# Antibody Fv variants against a Kurthia group I intron endonuclease

Target, group I intron endonuclease from Kurthia (possibly one domain): MDHRKELKEQYKEIKIEAGIYTITNTQSGDVYVGELNNLKRLNGIQFQLKTNTHNIKKLQADWNELGEGGFKFEVIEVIKQPETGYFDMKKELEKRQLHWIEQLSPAYNA

Starting Fv, with heavy (HC) and light (LC) chains each numbered sequentially: VH: QVQLQESGPGLVKPSQTLSLTCSFSGFSISTDYTLVGWIRQPSGKGLEWLAHISPNDKKFYNPSLKSRLTISKDTSKNQVSLKITSVTAADTAVYFCARPSAPGEGEASWGQGTLVTVSS VL: DIQMTQSTSSLSASVGDRVTITCRASQSIGDDLNWYQQKPGKAVKLLIYWASNLQSGVPSRFSGSGSGTDYTLTISSLQQEDFATYFCQQFKNGLFTFGQGTKLEIK

Predicted structure:
């Protein structure tokens, strides 16, 4: 039996992480604070900007003018779900997004 | 696990309105990062983009065809629909429903396509 | 309106060959470009997104490069299942345009 041919690709468990992210205009320093229940979908937010479909008009206008190279995406908080007990991810995301809005006074969220 | 399936009439007479429906599963168009739309391919020819719609109901149309196109969505049914008015033989094609790429979106971005023939 | 040109409509190659398919935009589109594979009777398959990123489940022999107006799709060692038609597609500002396609045939 040729065991070298039985290499199984390891199934990687994809861990879904929720969190808070920022988009920073590197020319102006203006910031947008957003939340996602799955941070792997941050590329979807980038795709919205690339396709002129983002909801924040000023952010979209600045993106259209400066292009992708004028912006920086960062995950600023990953939200961990407790092992036990009641946990409402939607409410936690709203609470943490509000916290960061208070801390950063982000121009794109105004 | 993403799947898109087109549904259409198969045969349409000239001057009538062609109606197409895309039913999809494995994602929801209610997310802010997803577009769903329509591409067609006449036999032996290239791909032609028709339209797409965003979660916030922003609609994009191929400029050369936009006077004849209407795209809409029904979020509760996970469906996107396209109407093409005043069809001619030039509208005979395979019609594909597609979701444009975003990383982490799974395997299937296009449906298998549905043939629509415009003929008297 | 952004036009996409694939200057080669048909290309012959043998299994094992390195193959390069090119695509040119009529104006700058940055990395707003995808590559697709189409085989008769099969669903159209996304290979490369945003100019250079390999889609999940696509073999690593496929790669994409380019920015601005000039883009390439490369197959490093051609396999039997790679004989197909390849399309580039731009999506800048939400208006899509396809190249006319490059058919890759058995030599």
């Amino acid at each position: 039996m040729d065991h070298r041919k039985e290499l199984k690709e390891q199934y990687k468990e994809i861990k879904i992480e929720a969190g808070i992210y920022t988009i920073t205009n590197t020319q102006s320093g203006d910031v947008y604070v957003g939340e996602l229940n799955n941070l792997k979908r941050l590329n979807g937010i980038q795709f919205q900007l690339k396709t002129n479909t983002h909801n924040i008009k000023k952010l979209q206008a600045d993106w259209n003018e400066l292009g992708e190279g004028g912006f920086k995406f960062e995950v600023i908080e990953v939200i961990k779900q407790p092992e036990t007990g009641y946990f409402d991810m939607k409410k936690e995301l709203e609470k943490r997004q509000l916290h960061w809005i208070e801390q950063l006074s982000p121009a794109y969220n105004a | 696990q993403v799947q898109l399936q087109e549904s259409g009439p198969g045969l349409v007479k000239p001057s009538q309105t062609l109606s197409l429906t895309c039913s999809f599963s494995g994602f929801s168009i209610s997310t802010d990062y997803t577009l769903v739309g329509w591409i067609r391919q006449p036999s032996g020819k290239g791909l032609e983009w028709l339209a797409h719609i965003s979660p916030n109901d922003k609609k994009f149309y191929n400029p050369s065809l936009k006077s004849r196109l209407t795209i809409s969505k029904d979020t509760s049914k996970n469906q996107v629909s396209l109407k093409i008015t005043s069809v001619t033989a030039a509208d005979t094609a395979v019609y594909f429903c597609a979701r444009p790429s975003a990383p982490g979106e799974g395997e299937a971005s296009w449906g298998q396509g549905t043939l629509v023939t415009v003929s008297s | 309106d952004i036009q996409m040109t694939q200057s080669t409509s048909s290309l012959s190659a043998s299994v094992g060959d390195r193959v390069t398919i090119t695509c040119r935009a009529s104006q700058s589109i940055g990395d707003d470009l995808n590559w697709y594979q189409q085989k008769p009777g099969k669903a159209v398959k996304l290979l490369i997104y945003w100019a250079s990123n390999l889609q999940s489940g696509v073999p690593s022999r496929f790669s994409g490069s380019g920015s601005g107006t000039d883009y390439t799709l490369t197959i490093s060692s051609l396999q039997q299942e790679d004989f197909a038609t390849y399309f580039c597609q731009q999506f800048k500002n939400g208006l899509f345009t396809f190249g006319q396609g490059t058919k890759l045939e058995i030599k």

All structures and binding effects here were computed, not measured, and would need confirming at the bench.

## 1. LC F91->Y

The interaction made by the LC F91->Y variant was predicted to lose much of its strength against the starting baseline. In CDR-L3, F91 had rested against target F47, K50 and T51. The variant could not be placed reliably, suggesting that this site had little tolerance for an added hydroxyl.

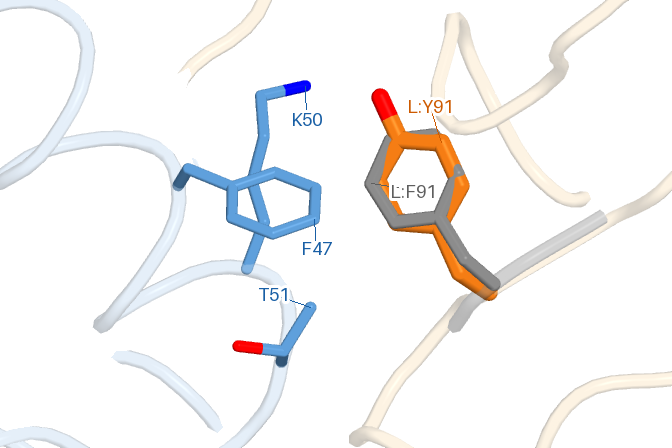
LC F91->Y beside target F47, K50 and T51, with the old side chain gray, the new one orange and target residues blue. Only one of the repeated predictions is pictured each time, with dashes for its possible hydrogen bonds; the description keeps to bonds found in a majority of the models.

## 2. HC K58->N

Following HC K58->N, the target was expected to be bound far worse than by the baseline. The CDR-H2 lysine had hydrogen-bonded to the backbone of target N52. Asparagine may have been too short to reach it, though no dependable pose emerged to check this.

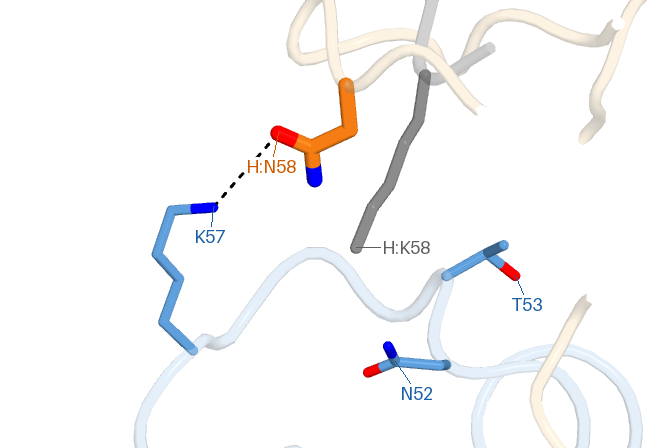
HC K58->N near target N52, T53 and K57.

## 3. HC L35->Q / LC N93->S

With HC L35->Q / LC N93->S, the Fv ranked far below the baseline in predicted binding. HC L35 had packed against target F47 and T51, while LC N93 shared a backbone hydrogen bond with target K50. The variant's pose was uncertain. Putting a polar amide on a hydrophobic contact was a plausible cost, but the substitutions were not tested separately.

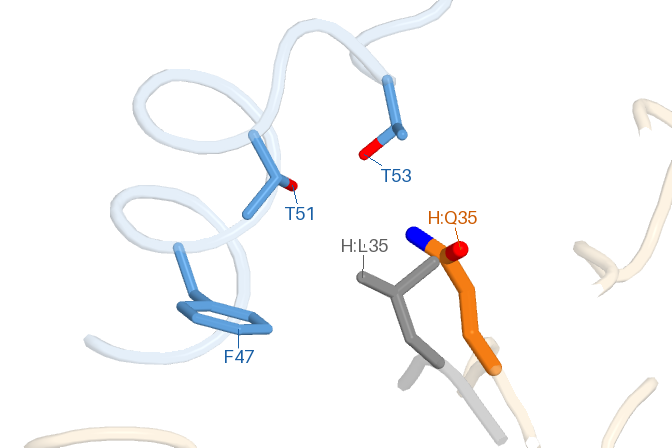
HC L35->Q, overlaid on the baseline pose, with target F47, T51 and T53.

## 4. LC F91->W

With LC F91->W in place, modelled engagement was far worse than for the baseline. No convincing arrangement replaced phenylalanine's packing against target F47, K50 and T51. Together with the tyrosine result, this suggested a space too tight for a larger aromatic.

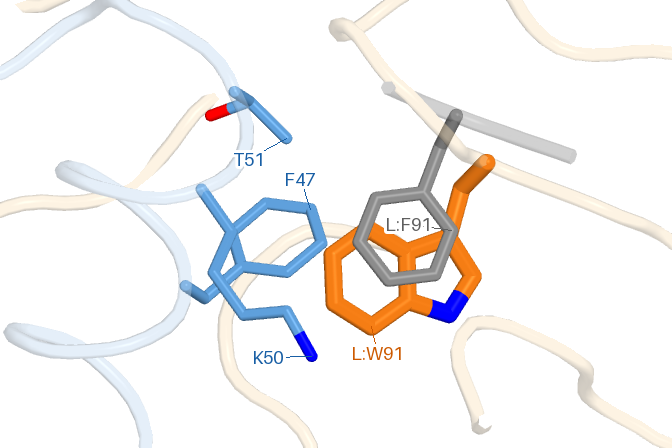
LC F91->W with target F47, K50 and T51.

## 5. LC G94->Y

The LC G94->Y variant's computed affinity sank far below the baseline. This CDR-L3 glycine had only grazed target K50 and T51, yet its replacement left no reliable pose. Tyrosine may have crowded the interface or disturbed a loop shape that needed glycine.

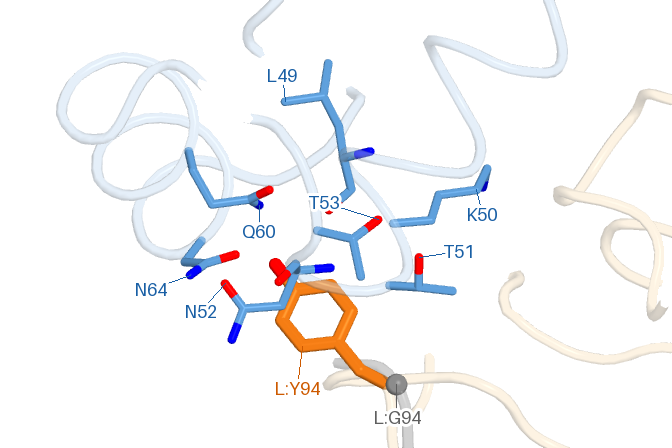
LC G94->Y, overlaid on the baseline pose, with target residues including K50, T51 and N52.

## 6. HC Y33->F

The HC Y33->F variant's predicted interaction gained strength, and it became the baseline. In CDR-H1, tyrosine had hydrogen-bonded to target R41 and packed against R41, G44 and Q48. Phenylalanine gave up the bond, kept the packing and also reached target L36 and I45. Losing the hydroxyl probably let the ring settle against those hydrophobic side chains. Elsewhere, HC K58, A102 and E105 gained packing against target N52, F47 and G44, respectively.

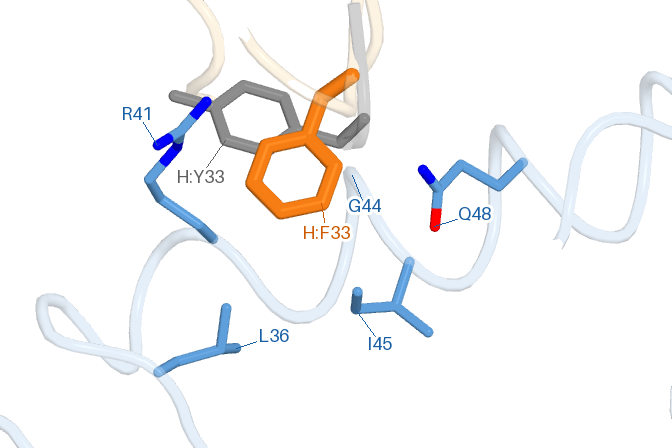
HC Y33->F among target L36, R41, G44, I45 and Q48.

## 7. HC D32->E / HC E105->K

Following HC D32->E / HC E105->K, predicted binding was far worse than for the baseline. Neither acid at HC position 32 made a lasting target contact. HC E105, however, had packed against target R41 and G44 and formed a salt bridge with R41. Lysine put a positive charge beside that arginine, and HC A102 lost its packing against target F47. Charge reversal was the likelier culprit, although it was not isolated.

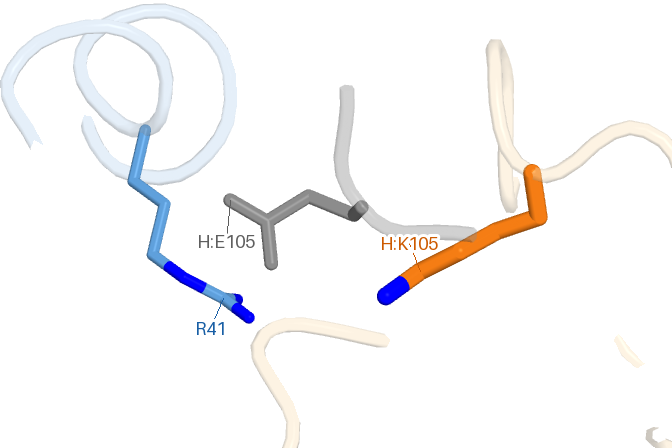
HC E105->K near target R41, with the baseline Fv overlaid on the new pose.

## 8. LC G94->A

With LC G94->A, the Fv was predicted to rank far below the baseline as a binder. In this baseline, the glycine made a backbone-to-backbone hydrogen bond with target T51. Even an added methyl left the pose unresolved, supporting the idea that the loop needed glycine's small size or backbone freedom.

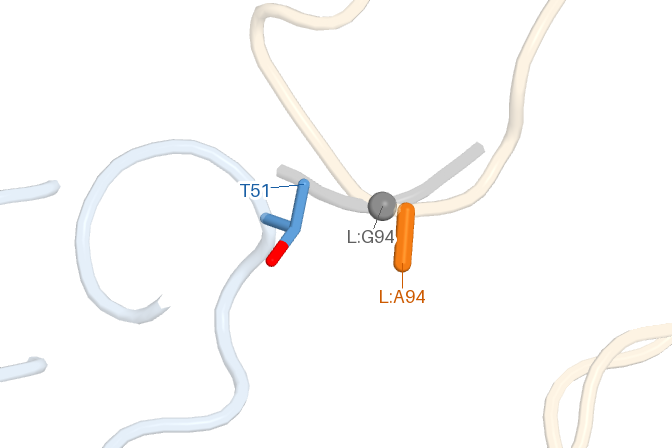
LC G94->A, overlaid on the baseline pose, beside target T51.

## 9. HC L35->I

With HC L35->I in place, the target was expected to be engaged far worse than by the baseline. The CDR-H1 leucine had lain against target F47 and T51, whereas isoleucine gave no trustworthy complex. Both are hydrophobic and equal in size, so the position of the branch probably mattered.

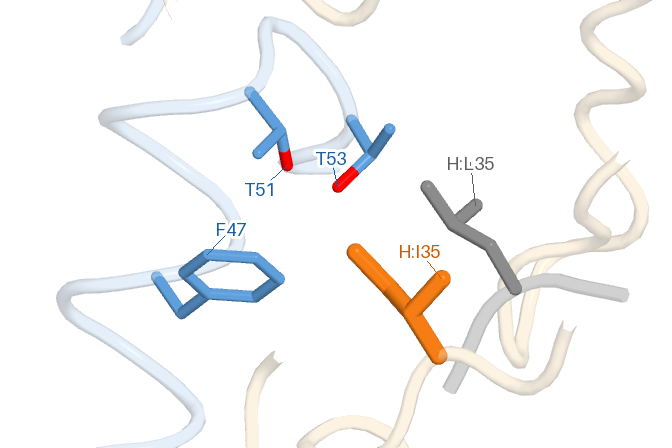
HC L35->I with target F47, T51 and T53.

## 10. HC P103->G

The HC P103->G variant's predicted affinity rose above the baseline, and the substitution was carried forward with HC Y33->F. Proline's packing against target N43 gave way to a backbone hydrogen bond with that residue, while HC E105 stopped packing against target G44. Glycine frees a backbone NH and adds flexibility, which may have helped CDR-H3 fit this polar spot.

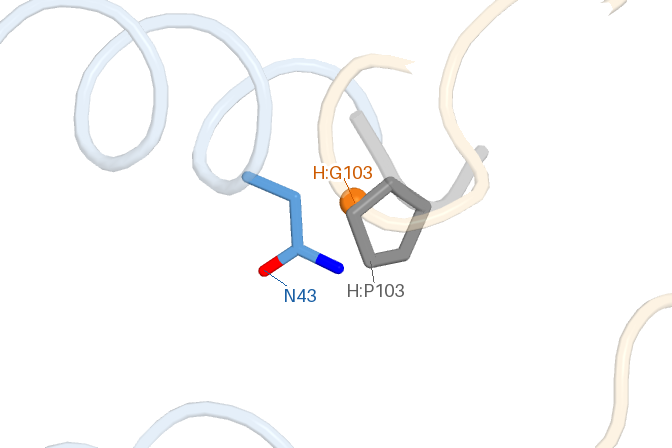
HC P103->G beside target N43.

## 11. HC P100->E

The HC P100->E variant's modelled interaction kept roughly the baseline's strength, and the substitution was not retained. Proline and glutamate both merely brushed target F47, so there was apparently little contact to gain or lose.

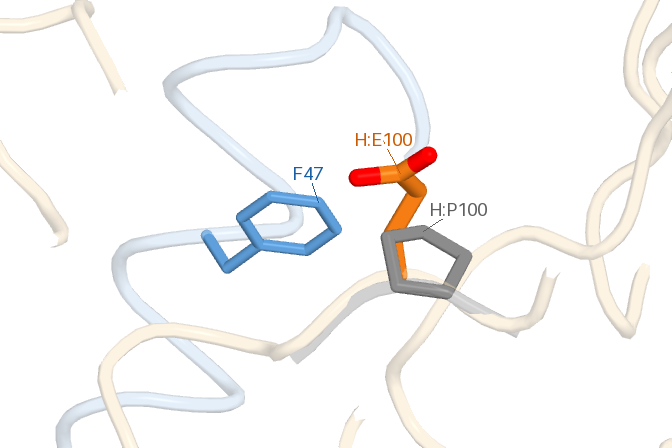
HC P100->E near target F47.

## 12. LC W50->T / LC N93->Q

Following LC W50->T / LC N93->Q, the target was predicted to be bound worse than by the baseline. The CDR-L2 tryptophan had covered target K8, N43, Q46, F47 and K50, while threonine scarcely reached K50. LC Q93 kept the backbone bond to target K50 and added packing against target N64, and LC D32 no longer sat near the like-charged target E68. Losing the broad indole surface presumably outweighed these changes, though neither substitution was tried alone.

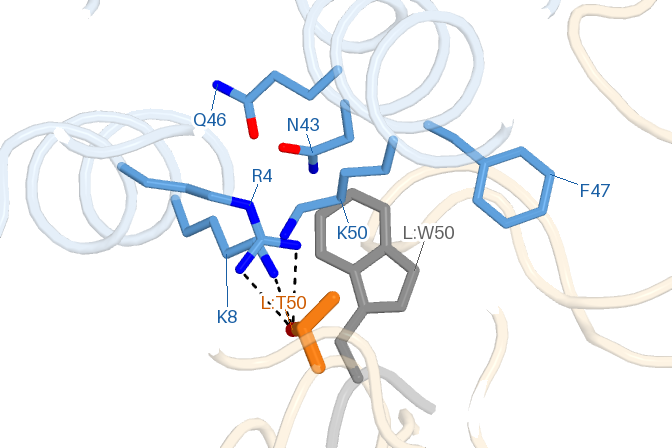
LC W50->T with target R4, K8, N43, Q46, F47 and K50.

## 13. LC F91->P

With LC F91->P, the Fv fell far below the baseline in computed binding. Proline lost the contact with target F47 and only skimmed K50 and T51. A backbone bond gained between LC G94 and target T51 did not compensate. With smaller and larger replacements all faring poorly, the site appeared closely matched to phenylalanine.

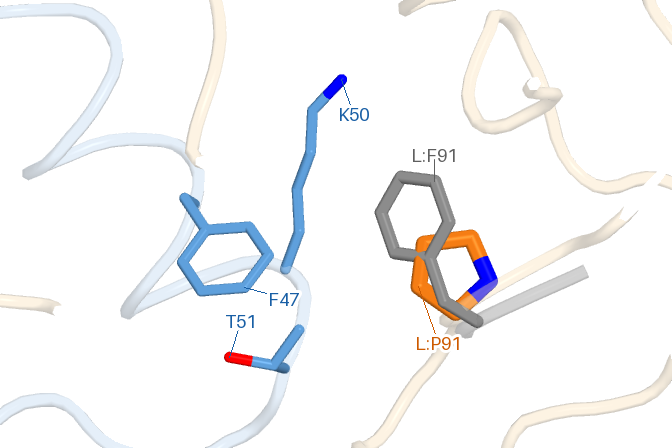
LC F91->P with target F47, K50 and T51.

## 14. LC D32->W

With LC D32->W in place, predicted engagement was far worse than for the baseline. Tryptophan in CDR-L1 still packed against target K50 and removed a negative charge near target E68, but it sacrificed the salt bridge to K50. The HC G103 bond to target N43 also disappeared, as did packing of HC E105 against target R41 and LC W50 against target F47. Besides costing a charge pair, the bulky ring may have shifted the Fv.

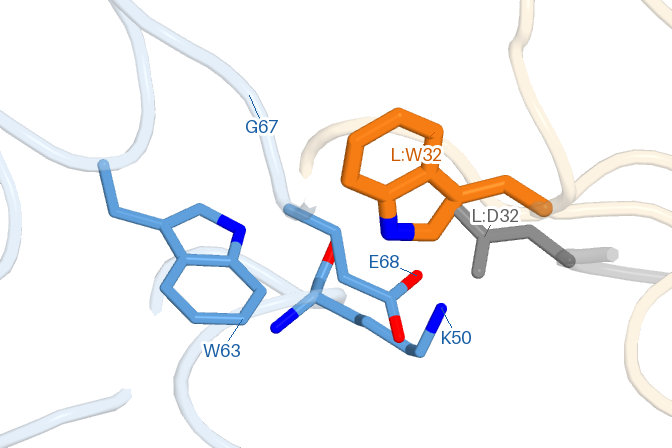
LC D32->W near target K50, W63, G67 and E68.

## 15. HC V36->I

The HC V36->I variant's expected affinity stayed about level with the baseline, so valine was kept. Neither residue made a persistent target contact, consistent with a conservative change outside the binding surface.

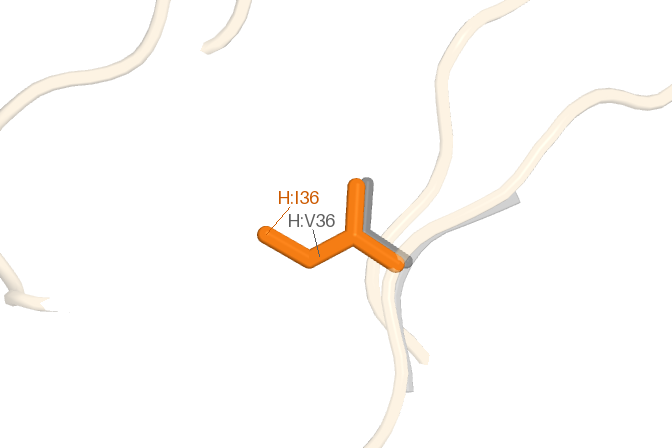
HC V36->I, with no target residue close enough to show.

## 16. HC P100->E / HC G106->Y

The interaction made by the HC P100->E / HC G106->Y variant gained predicted strength over the baseline, and both substitutions were kept. HC P100 had hardly touched target F47, and HC G106 had made no steady contact. Now both positions packed against that ring.

Along CDR-H3, A102 gained packing against target N43, G103 a backbone bond to target R41, and G104 a backbone bond to target K40. Packing was lost between HC E105 and target R41, and between LC F91 and target F47. Since HC P100->E alone had been neutral, the gain probably depended on the tyrosine, possibly in cooperation with the glutamate.

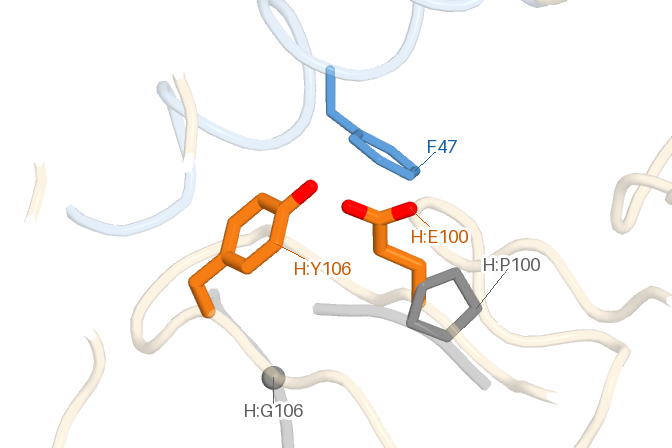
HC P100->E / HC G106->Y beside target F47.

## The best design and what the target wants

The best design combined HC Y33->F / HC P100->E / HC P103->G / HC G106->Y. It was predicted to bind far better than the start, with a confidently modelled interface.

Its sequence: VH: QVQLQESGPGLVKPSQTLSLTCSFSGFSISTDFTLVGWIRQPSGKGLEWLAHISPNDKKFYNPSLKSRLTISKDTSKNQVSLKITSVTAADTAVYFCARESAGGEYEASWGQGTLVTVSS VL: DIQMTQSTSSLSASVGDRVTITCRASQSIGDDLNWYQQKPGKAVKLLIYWASNLQSGVPSRFSGSGSGTDYTLTISSLQQEDFATYFCQQFKNGLFTFGQGTKLEIK

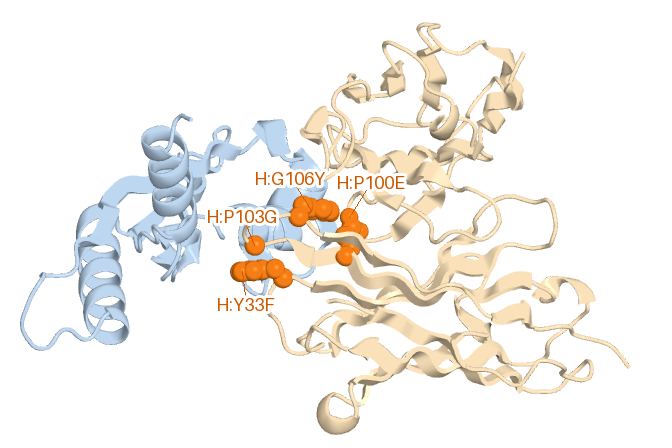
The final complex, with the target pale blue, the Fv pale orange and side chains that differ from the start as orange spheres.

The predictions favored close-fitting hydrophobic groups along the target helix from N43 to T51: phenylalanine at HC 33 and LC 91, leucine at HC 35 and tryptophan at LC 50, with the HC E100/Y106 pair adding cover over target F47. They also favored acids facing the target's basic residues, with LC D31 and D32 at K50 and, in earlier baselines, HC E105 at R41. A long lysine at HC 58 reached target N52, beside HC S54 and F60 on target T53. Glycine was preferred at HC 103 and LC 94, where the backbone approached the target.

They argued against resizing LC F91, changing the branching of HC L35, shortening HC K58 or adding a side chain at LC 94, and against trading a salt bridge for bulk or a like charge.